# Designing a helical minibinder against a greasy, lysine-rimmed helical surface

The target is a DUF4870 domain-containing protein from a Chloroflexota bacterium, possibly one domain of a longer chain. Its binding site is built from helices and poses a mixed chemical problem. Much of the surface is leucine, isoleucine, phenylalanine and alanine, which reward close nonpolar packing. Around that lie several lysines, with a few acids close by, so charge matters too. A binder has to bury enough grease without clashing, and put the right charges at the edges.

Target sequence: MENKSELIEQLQSLIAIKILHAIALSFSFLYGPLTGLAWIIICLKNKKFEWDASTNTINFTALVVFLVLVWTKRLLDKKIETIKSKLAG

Starting binder, 71 residues: FDAESVFVAVAVVVFVAASNAEDMEDLQEAMLDAGFVFLAEQDEEIKDDLKELKKFKKENGGDGDDEEEEE

Here is the predicted structure of the unmutated complex.
């Protein structure tokens, strides 16, 4: 009994949210895993691992944010797929 | 899942590029390139979703494009 016009509006709204989410996900990727990898590479080149509490705190926070945004991306994609399935069938 | 696969591929590319890098400028460029690839992958997913939306509007709406404010 789903109204197809309403489903299309929901799909459009979810895609708009996905655009904003993608921007946030990209920033968290840059500051989390990518920056952490760069730090590891620098440590390997200098052959010493120096722990800097403030730098590693920022990196850990961004990694946590990135993981949360990956999880919410999965939820968004599931909702979008469900609406697409209802429209097709 | 797509985001983790892209992250792994980007991390491998950055690692290989940084292993060949002679200075910090080369490493910075590799990181920026990886960030751009990640963003482009997200954009492509969104483009595919928009194409599916347009397809469903055509199949279920029946009156053409009555209301695409995005032009």

The binder uses two helices. Helix 1 runs along the target's Phe29, Leu37 and Ile41. Helix 2 is longer and reaches from Ile42 down to Lys4 and Ile8, with acids near Lys18, Lys73 and Lys84. Nothing here is measured: the structures are models, and every verdict on binding is computed from how a structure prediction model scored the interface. Each mutant is built on the running best at that point.

## 1. Phe7→Ala and Met31→Lys

What this pair of replacements does to predicted binding is strengthen it, so both are carried forward. Phe7, on helix 1, packs against the target's Phe29 and Pro33; Ala7 keeps only Phe29. On helix 2, Met31 sits against Leu34 and Ala38, while Lys31 lies along Leu30 and Leu34 and hydrogen-bonds to Thr35. A plausible reason is that lysine adds a polar contact while its long chain still covers the leucines. The two changes arrive together, so their shares can't be separated.

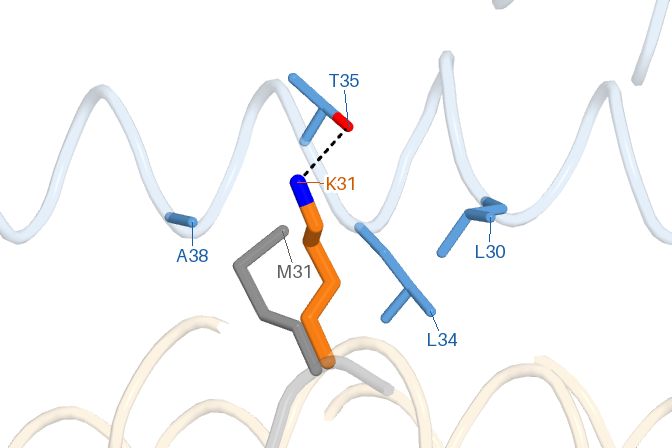
Close-up of Met31→Lys near target residues Leu30, Leu34, Thr35 and Ala38, with the old side chain gray, the new one orange and the target blue. Throughout, dashed lines are the polar contacts of just the one model drawn; only those that persist from model to model count as bonds in the text.

## 2. Ala7→Met, Ser19→Tyr and Ala21→Trp

What this triple mutant does to predicted binding, relative to the running best, is reduce it; none of the three is kept. Before the change, Ala7 touches Phe29, Ser19 gives a backbone hydrogen bond to Lys45 near the end of helix 1, and Ala21, in the loop, only grazes that lysine. Afterwards the model can't place the binder reliably, so there are no new contacts to read. Three larger side chains at once may be too much bulk, but the culprit can't be singled out.

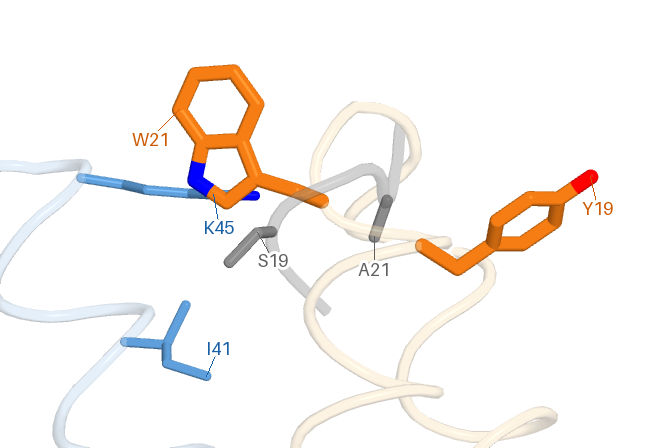
Ser19→Tyr and Ala21→Trp laid onto the earlier design's pose, near target residues Ile41 and Lys45.

## 3. Phe15→Tyr, Phe38→Asn and Leu53→Lys

This mutant's predicted engagement with the target likely fades, and by a large margin, so the running best stands. Phe15 packs on Ile41 from helix 1. On helix 2, Phe38 covers Leu25, Ser26 and Phe29, and Leu53 nestles against Leu11, Gln12 and Ile15. No trustworthy pose remains after the swap. The likely problem is polarity: asparagine and lysine replace nonpolar side chains at two greasy contacts, though the trial doesn't say which loss hurts more.

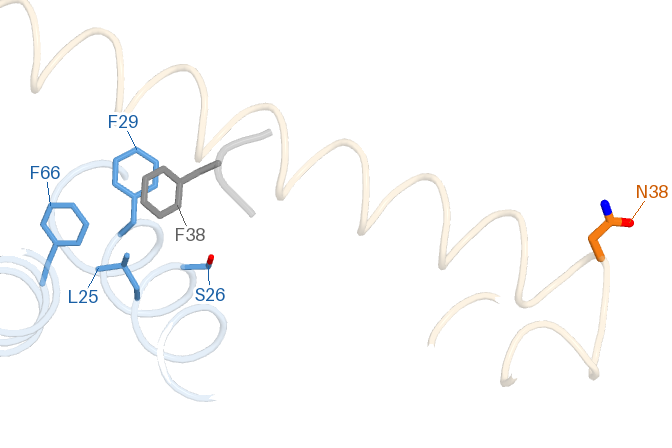
Phe38→Asn laid onto the earlier design's pose, near target residues Leu25, Ser26, Phe29 and Phe66.

## 4. Ala7→Met, Ala34→Tyr and Lys57→Val

According to the prediction, this mutant binds the target worse than the running best, and it is dropped. Ala7 touches Phe29, Ala34 packs on Leu34 from the middle of helix 2, and Lys57, near that helix's far end, lies on Ile8 and hydrogen-bonds to Gln12. Valine can't make that side-chain hydrogen bond, which may contribute. The modelled complex is too uncertain to show what the methionine or tyrosine does.

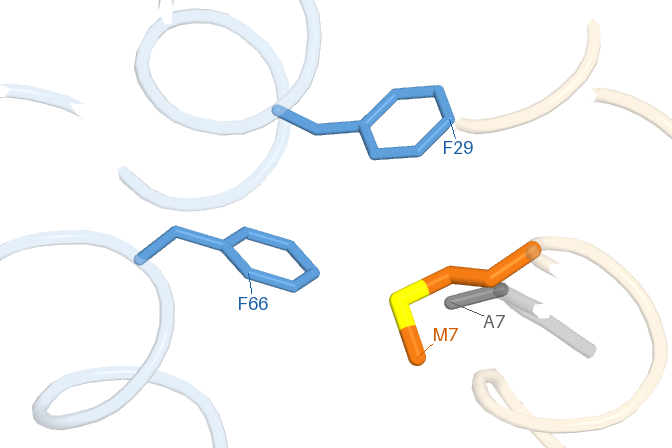
Close-up of Ala7→Met near target residues Phe29 and Phe66.

## 5. Ala7→Ile, Ile46→Tyr and Leu53→Asn

Set against the running best, this mutant is predicted to be far inferior, and the running best is unchanged. Ala7 again starts on Phe29. Ile46 packs on Lys18 and Ile19 from helix 2, and Leu53 fills its place beside Leu11, Gln12 and Ile15. The new interface can't be modelled with confidence. Asparagine is shorter and more polar than leucine, a poor match for that nonpolar patch, but the other two replacements may share the blame.

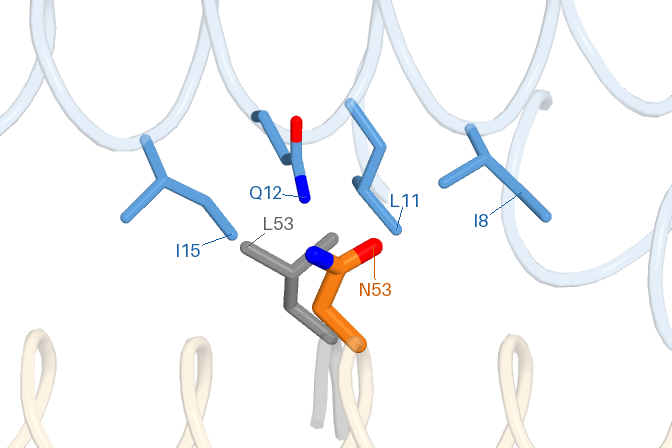
Close-up of Leu53→Asn near target residues Ile8, Leu11, Gln12 and Ile15.

## 6. Ser19→Tyr, Gly35→Ala and Phe38→Tyr

Binding was evaluated computationally for this trio, which helped, and all three become part of the running best. Tyr19 retains the backbone hydrogen bond to Lys45. Gly35, on helix 2, has almost no contact with Leu34, whereas Ala35 packs on Leu30. Tyr38 stays on Leu25 and Phe29 but gives up Ser26; nearby, Gln42 picks up a hydrogen bond to Ser26. One likely factor is the small methyl group of Ala35, which adds nonpolar contact at little cost in space. The trial doesn't isolate it.

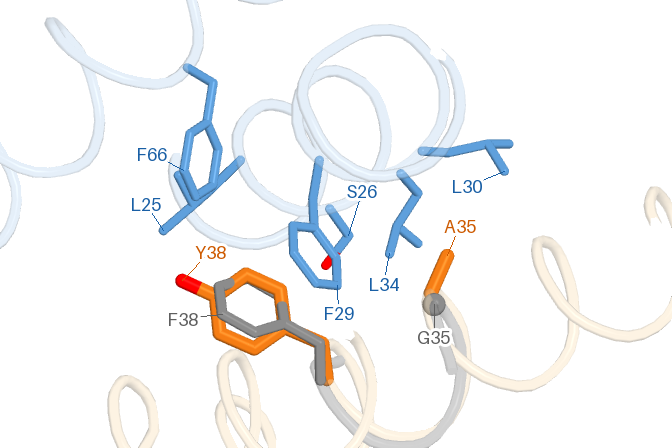
Close-up of Phe38→Tyr and Gly35→Ala near target residues Leu25, Ser26, Phe29, Leu30, Leu34 and Phe66.

## 7. Tyr19→Phe, Ala35→Arg and Asn60→Glu

What these replacements do to predicted binding is weaken it, severely, so none is kept. Tyr19 offers a backbone hydrogen bond to Lys45, Ala35 rests on Leu30, and Asn60, toward the end of helix 2, packs on Lys4 and Ile8. The model finds no dependable arrangement for the mutant. Arginine is a large, charged substitute for an alanine that faces a leucine, which probably hurts. Glutamate near Lys4 looks reasonable on charge alone, yet it doesn't rescue the combination.

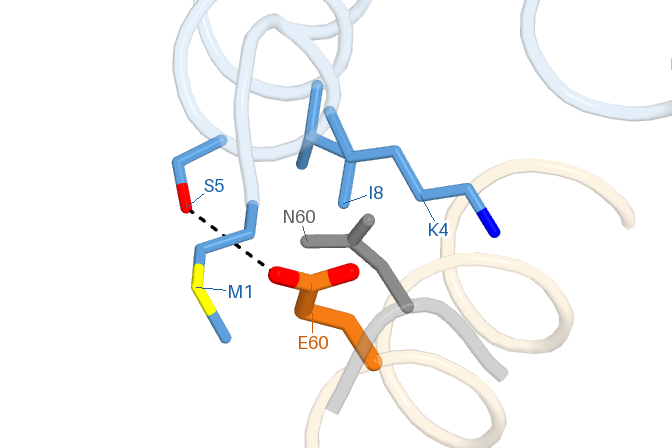
Close-up of Asn60→Glu near target residues Met1, Lys4, Ser5 and Ile8.

## 8. Ala18→Val, Lys31→Glu and Leu39→Trp

What this mutant does to predicted binding, relative to the running best, is reduce it, and the previous side chains stay. Val18 gains Ala38 alongside Ile41, but residue 18's backbone hydrogen bond to Lys45 disappears. Glu31 loses the hydrogen bond to Thr35 and makes only slight contact with its neighbors. Trp39 keeps Ala22 and trades Ser26 for Ile23. The lost hydrogen bonds are the likeliest explanation, although the tryptophan can't be cleared.

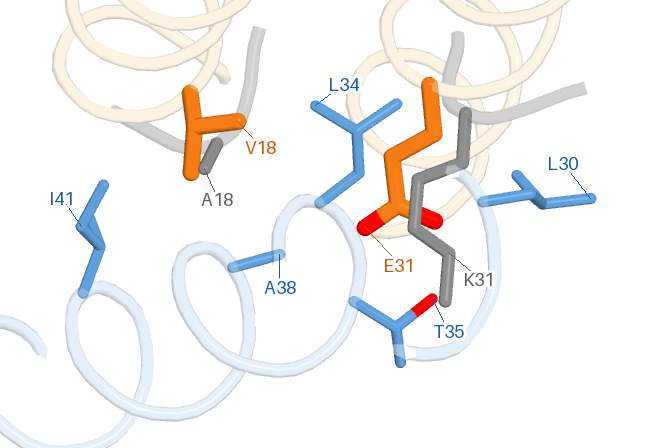
Close-up of Ala18→Val and Lys31→Glu near target residues Leu30, Leu34, Thr35, Ala38 and Ile41.

## 9. Ala11→Met, Phe15→Ala and Asp23→Ser

This mutant's predicted engagement with the target likely intensifies, and the three changes are carried forward. Ala11, facing the target from helix 1, scarcely meets Leu34 and Leu37; Met11 packs on Phe29, Pro33, Leu34 and Leu37. One turn along, Phe15 covers Leu37 and Ile41, while Ala15 keeps only Leu37. Residue 23, in the loop, has no steady contact either way. It seems that methionine's added nonpolar surface more than offsets what the smaller residue 15 gives up.

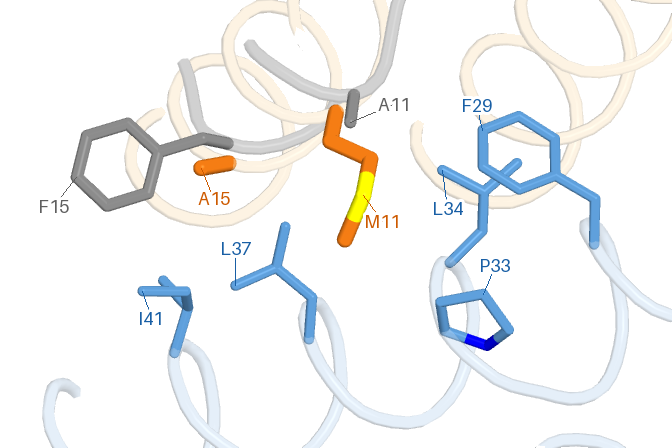
Close-up of Ala11→Met and Phe15→Ala near target residues Phe29, Pro33, Leu34, Leu37 and Ile41.

## 10. Asp49→Ser and Glu68→Lys

According to the prediction, this mutant binds the target no differently from the running best, so the running best isn't replaced. Asp49, on helix 2, packs on Ile15 and forms salt bridges with Lys18 and Lys84, but it also sits near the like-charged Asp77 and Glu81. Ser49 keeps Ile15 and swaps the salt bridges for a hydrogen bond to Lys84. Losing attraction and repulsion together may roughly balance out. Residue 68, in the tail, touches nothing steadily before or after.

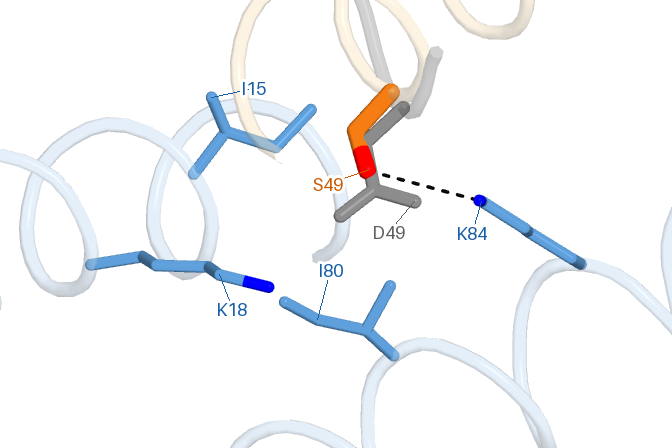
Close-up of Asp49→Ser near target residues Ile15, Lys18, Ile80 and Lys84.

## 11. Glu4→Asp, Leu27→Val and Glu52→Asp

Set against the running best, this mutant is predicted to be superior, and all three replacements are kept. Asp4 preserves the salt bridge with Arg74 at the start of helix 1. Val27, on helix 2, holds Ile42 but lets go of Ala38. Asp52 still packs on Lys84 and now forms a salt bridge with it. That new charge pairing is a reasonable explanation, though the other two changes come along with it.

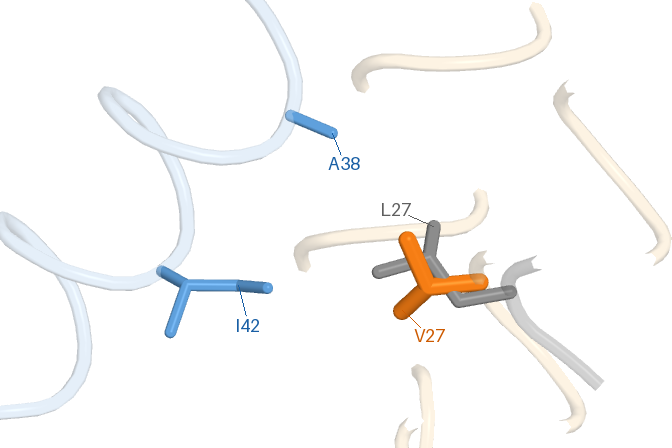
Close-up of Leu27→Val near target residues Ala38 and Ile42.

## 12. Ala3→Val and Ser5→Glu

Binding was evaluated computationally for this pair, which helped, so both join the running best. Ala3, near the start of helix 1, has only a faint contact with Lys73, and Val3 packs on it properly. Residue 5 has no steady target contact as serine or as glutamate. The larger nonpolar side chain at position 3 is the visible gain; any contribution from Glu5 isn't explained by contacts.

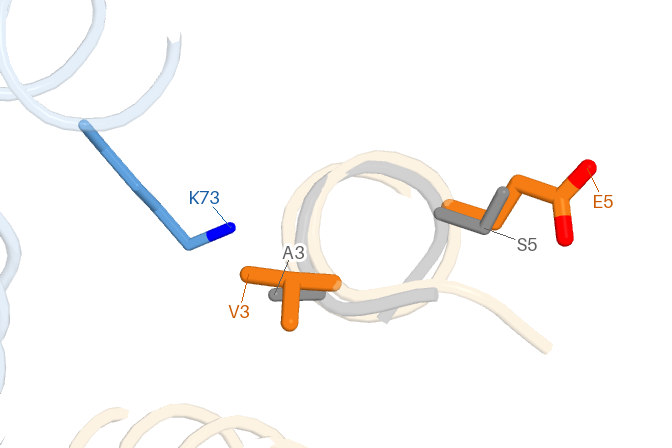
Close-up of Ala3→Val and Ser5→Glu near target residue Lys73.

## 13. Val10→Leu, Leu39→Phe and Glu44→Ala

What this mutant does to predicted binding is weaken it, and the running best remains. Leu10 still packs on Phe29 from helix 1. Phe39 keeps Ala22 and Ser26 and even adds Ile23. Glu44 has no steady partner, and neither does Ala44. Elsewhere, Ala34 loses Leu34 and Tyr38 loses Ser26. Those losses fit a slightly disturbed helix 2, but the contacts don't reveal which replacement is responsible.

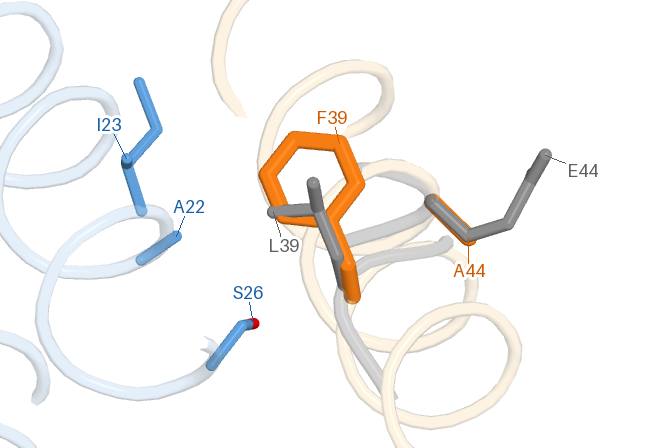
Close-up of Leu39→Phe and Glu44→Ala near target residues Ala22, Ile23 and Ser26.

## 14. Ala15→Val, Ala35→Phe and Tyr38→Leu

What this mutant does to predicted binding, relative to the running best, is reduce it; nothing is carried forward. Val15 keeps Leu37 and Ile41. Phe35 spreads from Leu30 onto Ser26 and Phe27. Tyr38, however, packs on Leu25, Ser26, Phe29 and Phe66, and Leu38 retains only Phe29. Losing that broad aromatic side chain is the clearest deficit, and the extra contacts of Phe35 don't make up for it.

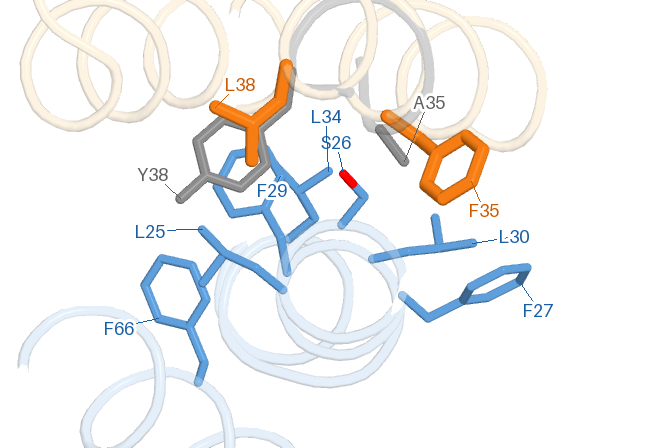
Close-up of Ala35→Phe and Tyr38→Leu near target residues Leu25, Ser26, Phe27, Phe29, Leu30, Leu34 and Phe66.

## 15. Leu39→Phe and Leu50→Lys

This mutant's predicted engagement with the target likely remains steady, so the running best keeps its leucines. Phe39 again touches Ala22, Ile23 and Ser26. Lys50, on helix 2, still packs on Ile15, as Leu50 does. Lysine's long hydrocarbon chain may be enough to preserve that contact. The result also suggests that Phe39 needn't be harmful by itself.

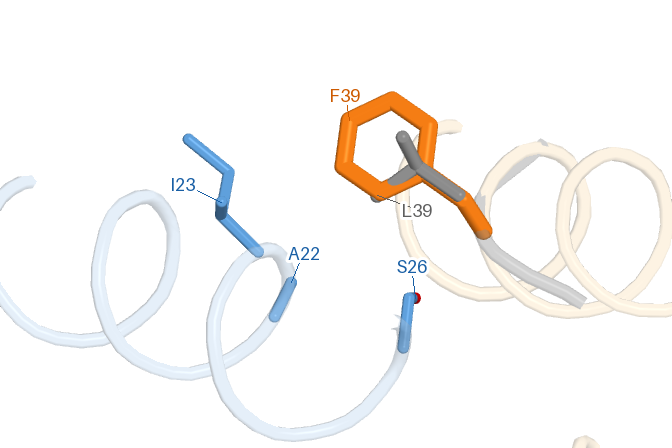
Close-up of Leu39→Phe near target residues Ala22, Ile23 and Ser26.

## 16. Lys57→Arg and Gly62→Leu

According to the prediction, this mutant matches the running best without surpassing it, and it isn't adopted. Arg57 reproduces what Lys57 does, packing on Ile8 and hydrogen-bonding to Gln12. Gly62, at the end of helix 2, has no steady contact, while Leu62 reaches Ile8. The arginine result is easy to rationalize, since both side chains are long and positively charged. Why the added leucine contact brings no gain isn't clear.

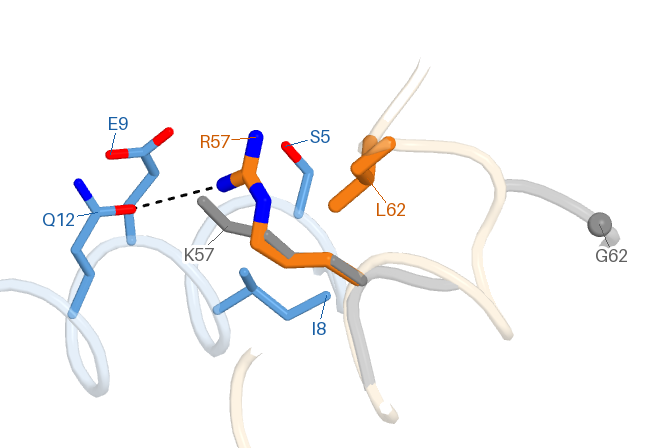
Close-up of Lys57→Arg and Gly62→Leu near target residues Ser5, Ile8, Glu9 and Gln12.

## 17. Gln42→Glu, Asp66→Gln and Glu68→Lys

Set against the running best, this mutant is predicted to be inferior, and its replacements are discarded. Gln42, on helix 2, packs on Ala22 and hydrogen-bonds to Ser26. Glu42 keeps both and adds Leu25. Residues 66 and 68, in the tail, have no steady target contact in either version. The contacts therefore don't account for the drop.

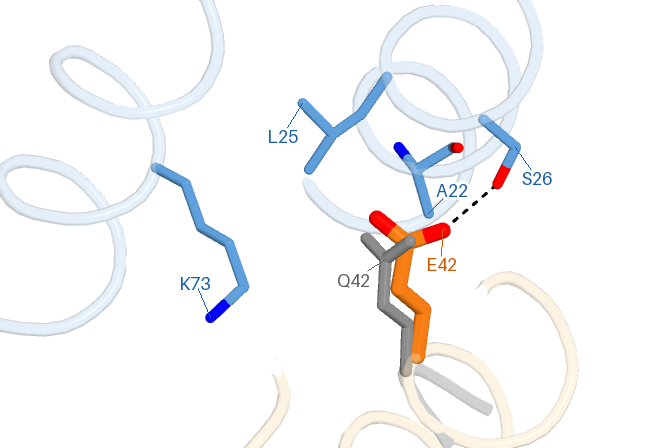
Close-up of Gln42→Glu near target residues Ala22, Leu25, Ser26 and Lys73.

## The overall best and what this target wants

The best design is the mutant from trial 12, predicted to bind far better than the starting binder.

Final binder: FDVDEVAVAVMVVVAVAAYNAESMEDVQEAKLDAAFVYLAEQDEEIKDDLKDLKKFKKENGGDGDDEEEEE

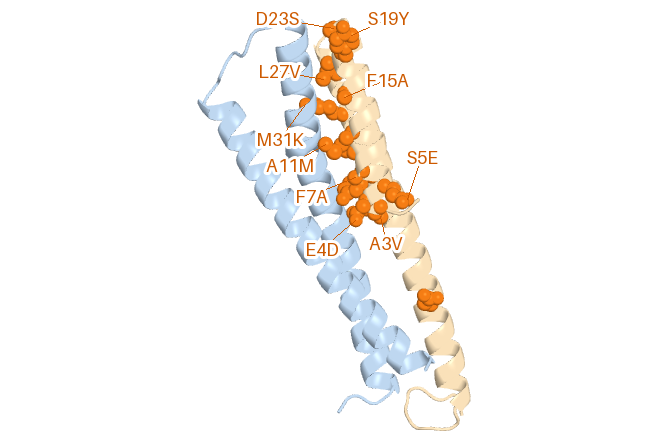
The whole final complex, with the target pale blue, the binder pale orange and the side chains that differ from the start shown as orange spheres.

The predictions favor a nonpolar core with fitted sizes. On helix 1, that means Met11 across Phe29, Pro33 and Leu37, with small alanines at 7 and 15. Larger residues at 7 fare badly every time after the first trial, though always in company. On helix 2, Leu53 belongs against Leu11, Gln12 and Ile15; both polar substitutes there appear in much weaker mutants. Position 38 favors an aromatic, and Tyr38 is the version carried forward. Position 35 favors alanine, since glycine, arginine and phenylalanine all belong to lower-ranked designs.

At the polar edges, Lys31 suits Thr35, and a long, positive side chain at 57 suits Gln12 and Ile8. Acids at 45 and 52 pair with the target's lysines, while Asp49 looks replaceable by serine. Leu39 tolerates phenylalanine in one setting but not in another, so that lesson stays open.

What to avoid, on these predictions, is polar side chains over the greasy patches, bulk where alanine fits, and negative charge at 31. Most replacements were tested in groups, so these are working preferences, and whether the final design binds at all remains unknown.